The target is a DUF5615 domain-containing protein, possibly represented here by a single domain. Its site comprises a short helical segment, the loop that follows, and residues from nearby strands. All structures and binding effects described here are computational predictions, not measurements.

Target sequence: MTPRVILDENVSLRVADRLRALGYDVLAIVQHPARGMNDTAVFELVNDGPGVLITRDAHFTNPVRFPVDKTAGIIYLTHGNLRSLDEVRLVEQFLTAHPPETFKGRLVSLSPSGARIR

Starting sequence of the 94-residue minibinder: HEQKPLDEREADRILRRAWRDVEGASAREVKRLFKRLVRELGPFLPEDEYRDMLITYRRFKKMKLSDAEARRKFRQLLENYEGLFARLGAAARQ

Co-folded model of the target and the binder:
């Protein structure tokens, strides 16, 4: 029922650790045997599950290249120079308030100033 | 692709025009707007971003979209290009 959470290369592994402690099935791309996957390959992985992608890469917000509707959702972290602990808090707080079924197939822009579910 | 020096005012002018022109546009008109956007903004982009823009345009052109769907997707792309040029401008000033 709960989708796999996939973290791209630029999301702190502290996020992975925290989400696993909360019971999520997490795949961090930096820990994947085929690390260095291009954006297309990452998206295919997210789309196949379907999974939730958490990313700092704005390219994943492209609605033509990366349609969200068949994913379990894409969370785009729009913060600048956030420390890893603050990144962890941001993601944990969002997922606690918004279980994955509430944003399935949707793009979320997430920053310390708020969340926008598109 | 040979990148032109960034002109933030010109990029902003091009993006503002695209925002105006998308209002009420048919899907066919939106595809023409995107073609124009590639032509006018593309020269300012680094090679990897330019190639991404071309791939996006080529896929958009082949999509069968309602007028509303085309406008919605194009507006999201405009937001993305605004963000991209803001980041490029900030990097150039450092």
């Amino acid at each position: 029922m709960t989708p796999r959470v996939i973290l791209d290369e630029n999301v702190s592994l502290r996020v992975a650790d925290r989400l696993r402690a909360l019971g999520y099935d997490v795949l961090a791309i930096v820990q994947h045997p085929a690390r260095g996957m291009n954006d297309t390959a990452v998206f295919e992985l997210v789309n196949d599950g379907p999974g939730v992608l958490i990313t700092r890469d704005a390219h994943f917000t492209n609605p033509v290249r990366f349609p969200v509707d068949k994913t379990a959702g894409i969370i785009y972290l729009t913060h600048g120079n956030l420390r890893s602990l603050d990144e962890v808090r941001l993601v944990e707080q969002f997922l606690t308030a918004h279980p994955p079924e509430t944003f399935k197939g949707r793009l979320v822009s997430l920053s310390p100033s708020g969340a926008r579910i598109r | 692709h040979e990148q032109k020096p960034l002109d933030e005012r010109e990029a902003d002018r091009i993006l503002r025009r695209a925002w105006r022109d998308v209002e009420g546009a048919s899907a066919r008109e939106v595809k023409r707007l995107f073609k124009r956007l590639v032509r006018e903004l593309g020269p300012f982009l680094p090679e990897d971003e330019y190639r991404d823009m071309l791939i996006t345009y080529r896929r958009f052109k082949k999509m069968k979209l309602s007028d509303a769907e085309a406008r919605r997707k194009f507006r999201q792309l405009l937001e993305n290009y605004e963000g991209l040029f803001a980041r490029l401008g900030a990097a150039a000033r450092q």

The binder initially meets the target through its third and fourth helices. On helix 3, E49 and T56 hydrogen-bond to target H59 and N62, respectively, and D52 forms a salt bridge with target R65. Binder T56 and F60 rest against target V64. On helix 4, K73, Q76 and L77 gather around target P63, N80 hydrogen-bonds to target T61, and E79 pairs with target R116 and R118. Each candidate is built on, and compared with, the best design so far, called the working design.

The first candidate, I55→L on helix 3, is computed to be neutral. Isoleucine only grazes target R65, whereas leucine lies against it. The closer contact brings no evident benefit, and I55 stays.

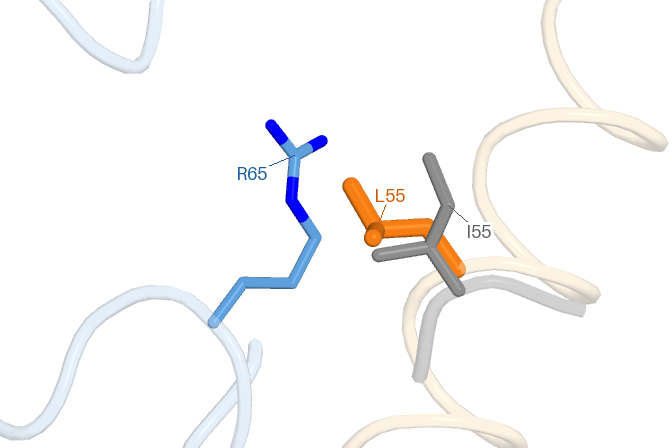
I55→L beside target R65, with the old side chain in gray, the new one in orange and target residues in blue. These views use one predicted model apiece and draw its polar contacts as dashes; the text counts only contacts that most of the models share.

L77→Y, on helix 4, is computed to be strongly unfavorable. Leucine sits against the ring of target P63, a natural partner for a nonpolar side chain. With tyrosine, no reliable binding pose emerges, perhaps because the longer, rigid side chain does not fit against the loop.

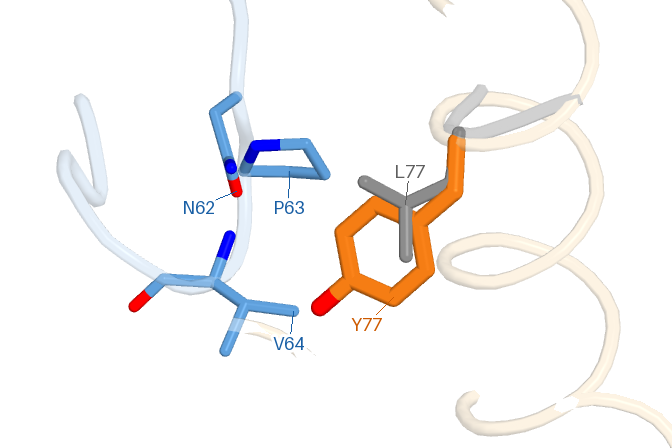
L77→Y overlaid on the working design's pose, with target N62, P63 and V64.

Together, R59→K on helix 3 and Q76→E on helix 4 are computed to be favorable. Binder R59 lies near the similarly charged target R65, whereas the lysine leans on target V64. At binder position 76, glutamate keeps the contact with target P63 and rests against target R118 in place of hydrogen-bonding to it. A more negative surface may suit this arginine-rich site, although neither substitution can be credited alone. Both enter the working design.

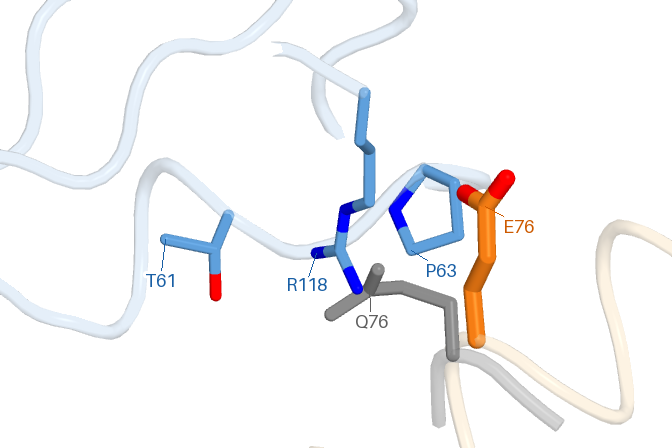
Q76→E with target T61, P63 and R118.

In this new background, I55→L is again computed to be neutral. Isoleucine now lies against target R65 itself, and leucine does the same. The two isomers appear interchangeable here, so I55 is retained.

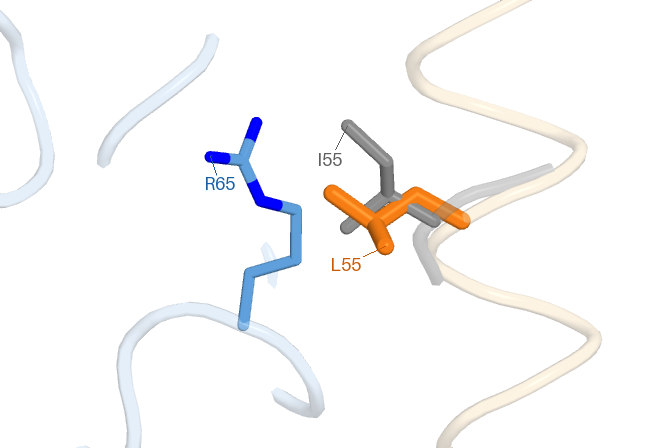
I55→L beside target R65.

The next candidate combines E49→S on helix 3 with L77→N and is computed to be highly unfavorable. It has no dependable pose. Serine may be too short to reproduce the hydrogen bond and packing of E49 with target H59, and asparagine is a polar replacement for the leucine on target P63. Either change, or both, could be responsible.

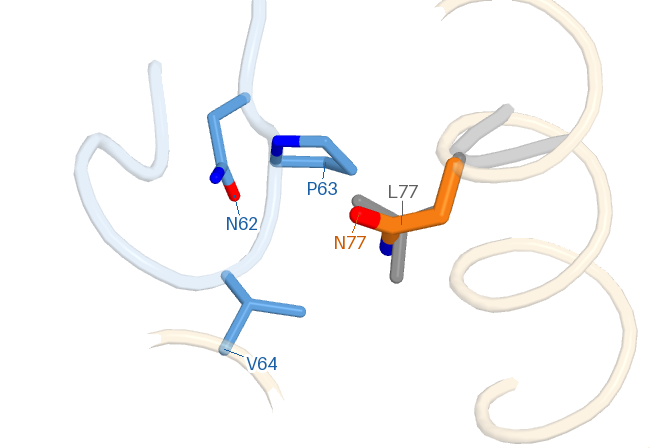
L77→N overlaid on the working design's pose, with target N62, P63 and V64.

A strongly unfavorable effect is computed for T56→E on helix 3. Threonine does two jobs with one small side chain, hydrogen-bonding to target N62 while touching target V64. The glutamate variant cannot be placed with confidence, which suggests that a long, charged residue fits poorly so close to the loop.

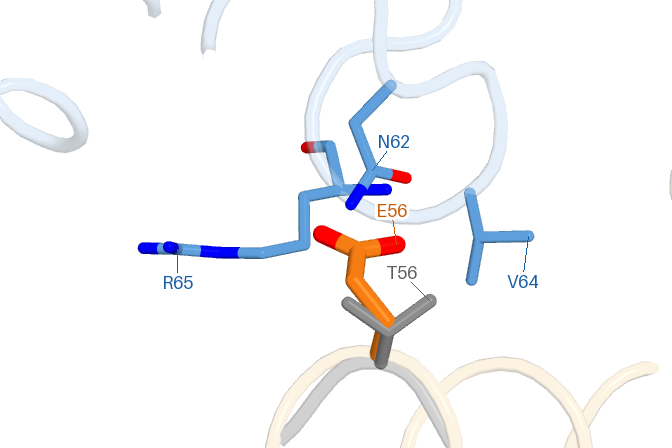
T56→E overlaid on the working design's pose, with target N62, V64 and R65.

E79→M, on helix 4, is computed to be unfavorable. The salt bridges to target R116 and R118 disappear, and methionine only brushes R118. The likely problem is that charge pairing is given up without close packing to replace it.

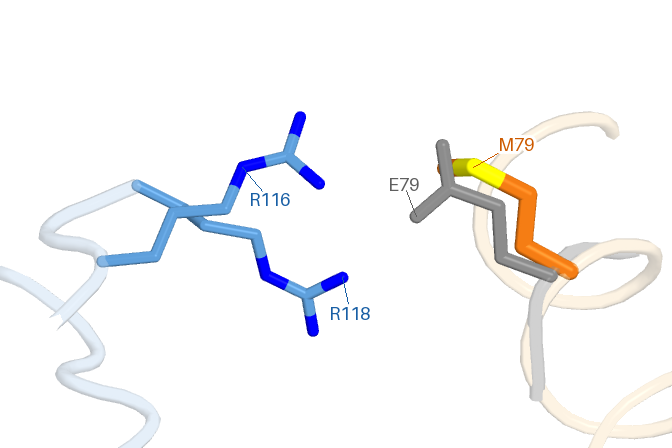
E79→M with target R116 and R118.

For K59→L, the computed effect is neutral. The side chain's contact moves from target V64 to target R65, and its positive charge is removed. This binder position seems to tolerate either chemistry, and the working design keeps lysine.

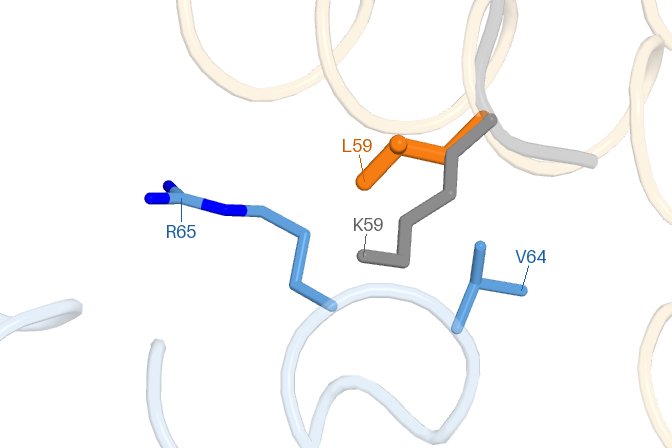
K59→L with target V64 and R65.

Introducing L77→F and E79→K together is computed to be very unfavorable, and the pose becomes uncertain. Phenylalanine puts an aromatic ring where leucine meets target P63, recalling the tyrosine candidate. Lysine brings a positive charge to the position that paired with target R116 and R118. Crowding and repulsion are both plausible, but this candidate cannot separate them.

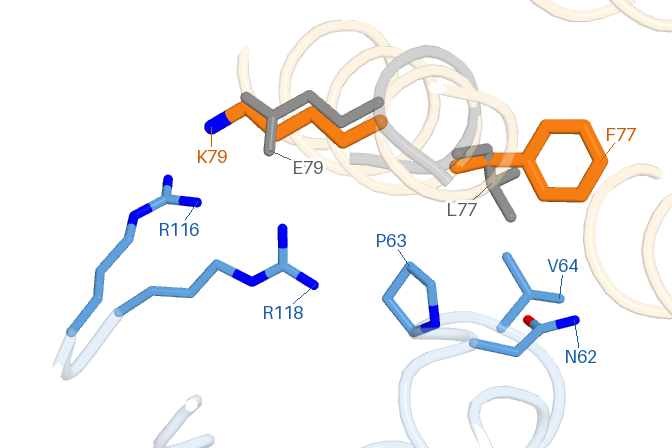
L77→F and E79→K overlaid on the working design's pose, with target N62, P63, V64, R116 and R118.

N80→F, on helix 4, is computed to be favorable. Asparagine hydrogen-bonds to target T61, including its backbone, whereas phenylalanine lies across target T61 and N62. Binder K73 and L77 also gain contact with target V64. A broad ring can cover even polar residues, and this packing apparently outweighs the lost hydrogen bonds. F80 is carried forward.

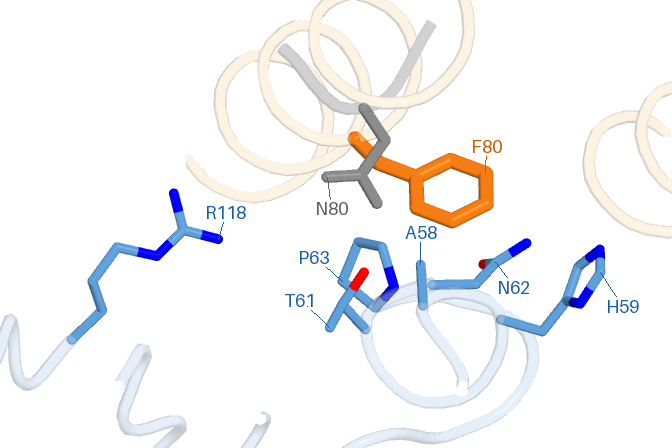
N80→F with target A58, H59, T61, N62, P63 and R118.

At the same position, F80→I is computed to be unfavorable. Isoleucine still touches target N62 but no longer reaches T61. Elsewhere, binder K73 loses its contact with target V64, and binder E79 its salt bridge to target R116. Hydrophobicity alone therefore seems insufficient, and the reach or flat shape of the ring probably matters.

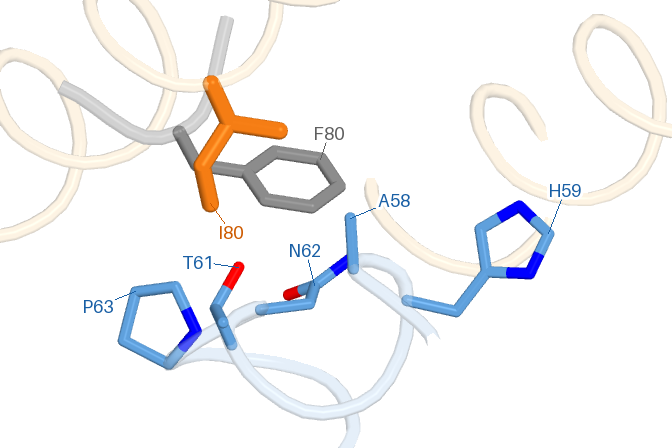
F80→I with target A58, H59, T61, N62 and P63.

The pair F60→M on helix 3 and K73→R on helix 4 is computed to be unfavorable. Methionine meets target V64 just as phenylalanine does. Arginine, like lysine, hydrogen-bonds to the backbone of target P63 and rests on P63 and V64. These unchanged contacts do not explain the result, and neither substitution can be singled out.

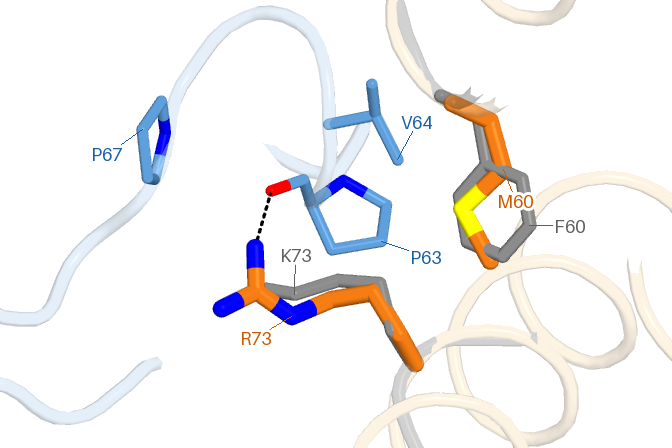
K73→R and F60→M with target P63, V64 and P67.

On its own, F60→R is computed to be strongly unfavorable. Phenylalanine offers a nonpolar face to target V64, and with arginine no convincing pose is found. A charged group is probably a poor partner for the valine, particularly on a target surface that already carries positive charge.

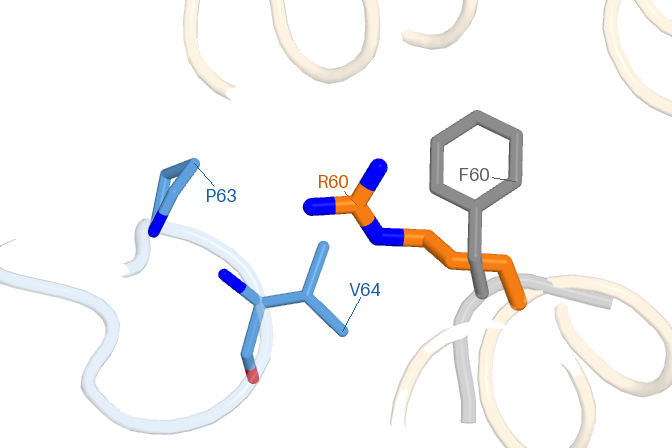
F60→R overlaid on the working design's pose, with target P63 and V64.

F80→Y is computed to make little difference. Tyrosine covers target T61 and N62 as phenylalanine does, consistent with the ring being the useful feature. The added hydroxyl offers no apparent advantage, and F80 remains.

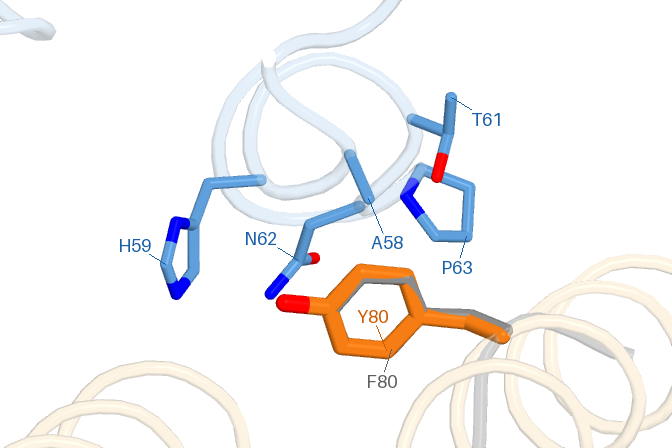
F80→Y with target A58, H59, T61, N62 and P63.

With F80 in place, L77→Y is computed to be highly unfavorable once more. Leucine now touches both target P63 and V64, while the tyrosine variant again lacks a trustworthy pose. An aromatic residue that suits binder position 80 appears not to suit position 77, one helical turn away.

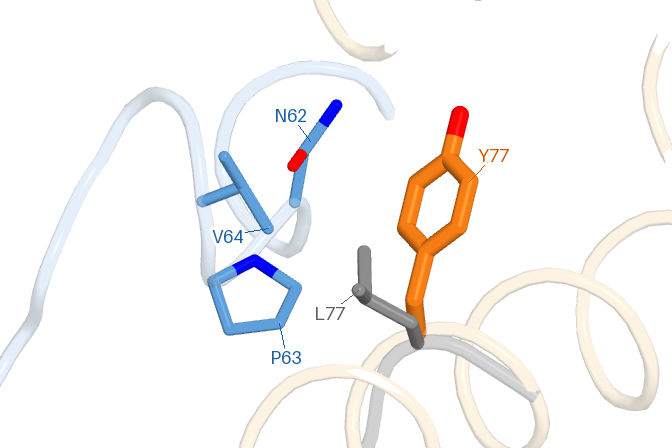
L77→Y with target N62, P63 and V64.

The substitution E79→L is computed to be neutral. Leucine gives up the salt bridges to target R116 and R118 but settles against R118, whose long side chain offers nonpolar surface. This may supply the compensation that methionine lacked, although the background has also changed since that candidate. Charge pairing is thus not indispensable in this model, but E79 is kept.

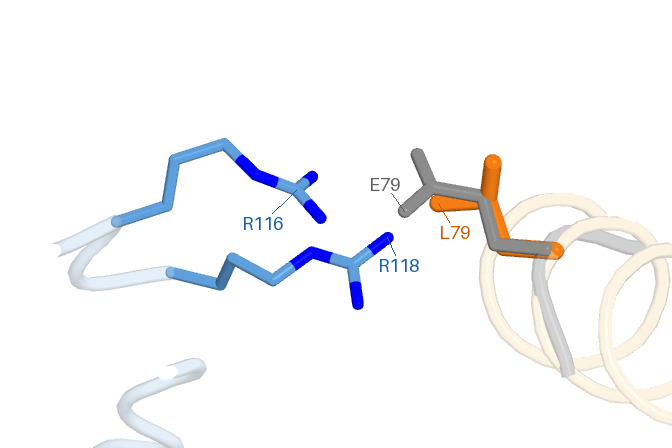
E79→L with target R116 and R118.

K73→I is computed to be favorable. Lysine hydrogen-bonds to the backbone of target P63 and lies against P63 and V64, whereas isoleucine makes only glancing contact with them. Meanwhile, binder E76 regains a contact with target R118 that had lapsed, and binder F80 extends to target H59. The benefit may be indirect, arising from better seating of helix 4 or from the removal of a positive charge. I73 joins the working design.

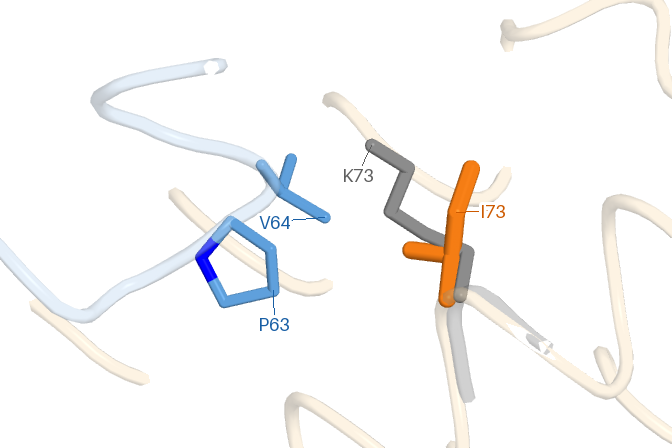
K73→I with target P63 and V64.

In the I73 background, L77→Y is computed to be strongly unfavorable. This time a pose is obtained, in which tyrosine touches target P63 but loses the contact that leucine makes with V64. Binder I55 also parts from target R65. These losses support the inference that the larger side chain disturbs the fit along the loop, and L77 stays.

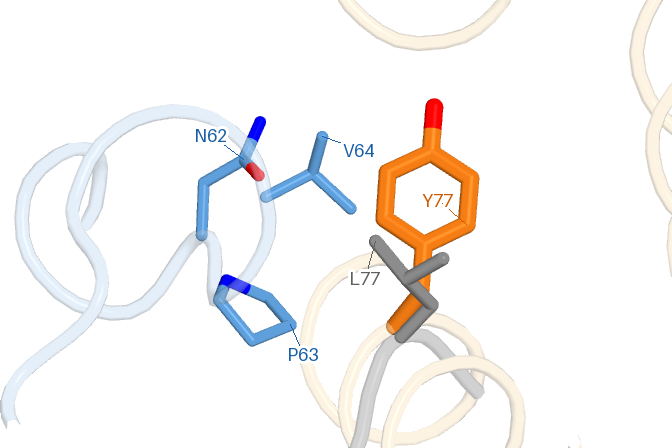
L77→Y with target N62, P63 and V64.

The best design overall carries R59→K, K73→I, Q76→E and N80→F. It is computed to be far more favorable than the starting design, and its interface is predicted with confidence.

Final sequence: HEQKPLDEREADRILRRAWRDVEGASAREVKRLFKRLVRELGPFLPEDEYRDMLITYRKFKKMKLSDAEARRIFRELLEFYEGLFARLGAAARQ

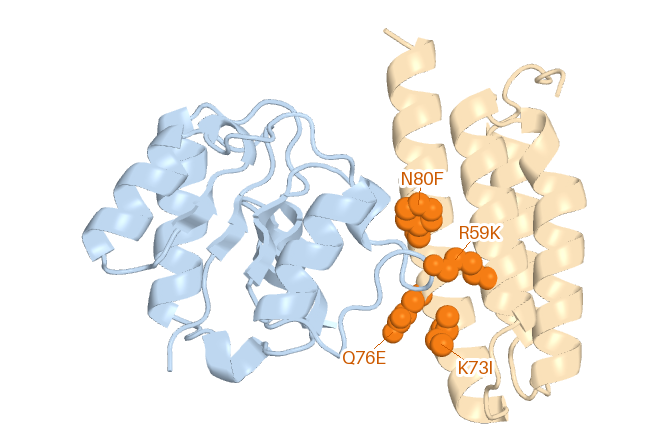
The whole final complex, with the target in pale blue, the binder in pale orange and the side chains that differ from the start as orange spheres.

For this target, the predictions favor a binder that fits closely around the loop from N62 to R65. Binder position 77 is best served by leucine against target P63 and V64, as every replacement tried, alone or in a pair, is strongly unfavorable. Position 56 suits a small threonine that hydrogen-bonds to target N62, and position 60 suits phenylalanine against target V64. Position 80 favors an aromatic ring, phenylalanine or tyrosine, across target T61 and N62. At position 73, isoleucine is preferred to lysine despite making less direct contact.

Around this core, the best model retains binder E49 at target H59, D52 at target R65, and E76 and E79 beside target R118, with E79 also pairing with R116. The individual contributions of E49, D52 and E76 remain untested, and leucine can stand in for E79. Binder positions 55 and 59 also accept leucine, and the retained K59 lies near the like charge of target R65 in the final model. The predictions argue against tyrosine at binder position 77, glutamate at 56, arginine at 60, methionine at 79 and isoleucine in place of the ring at 80.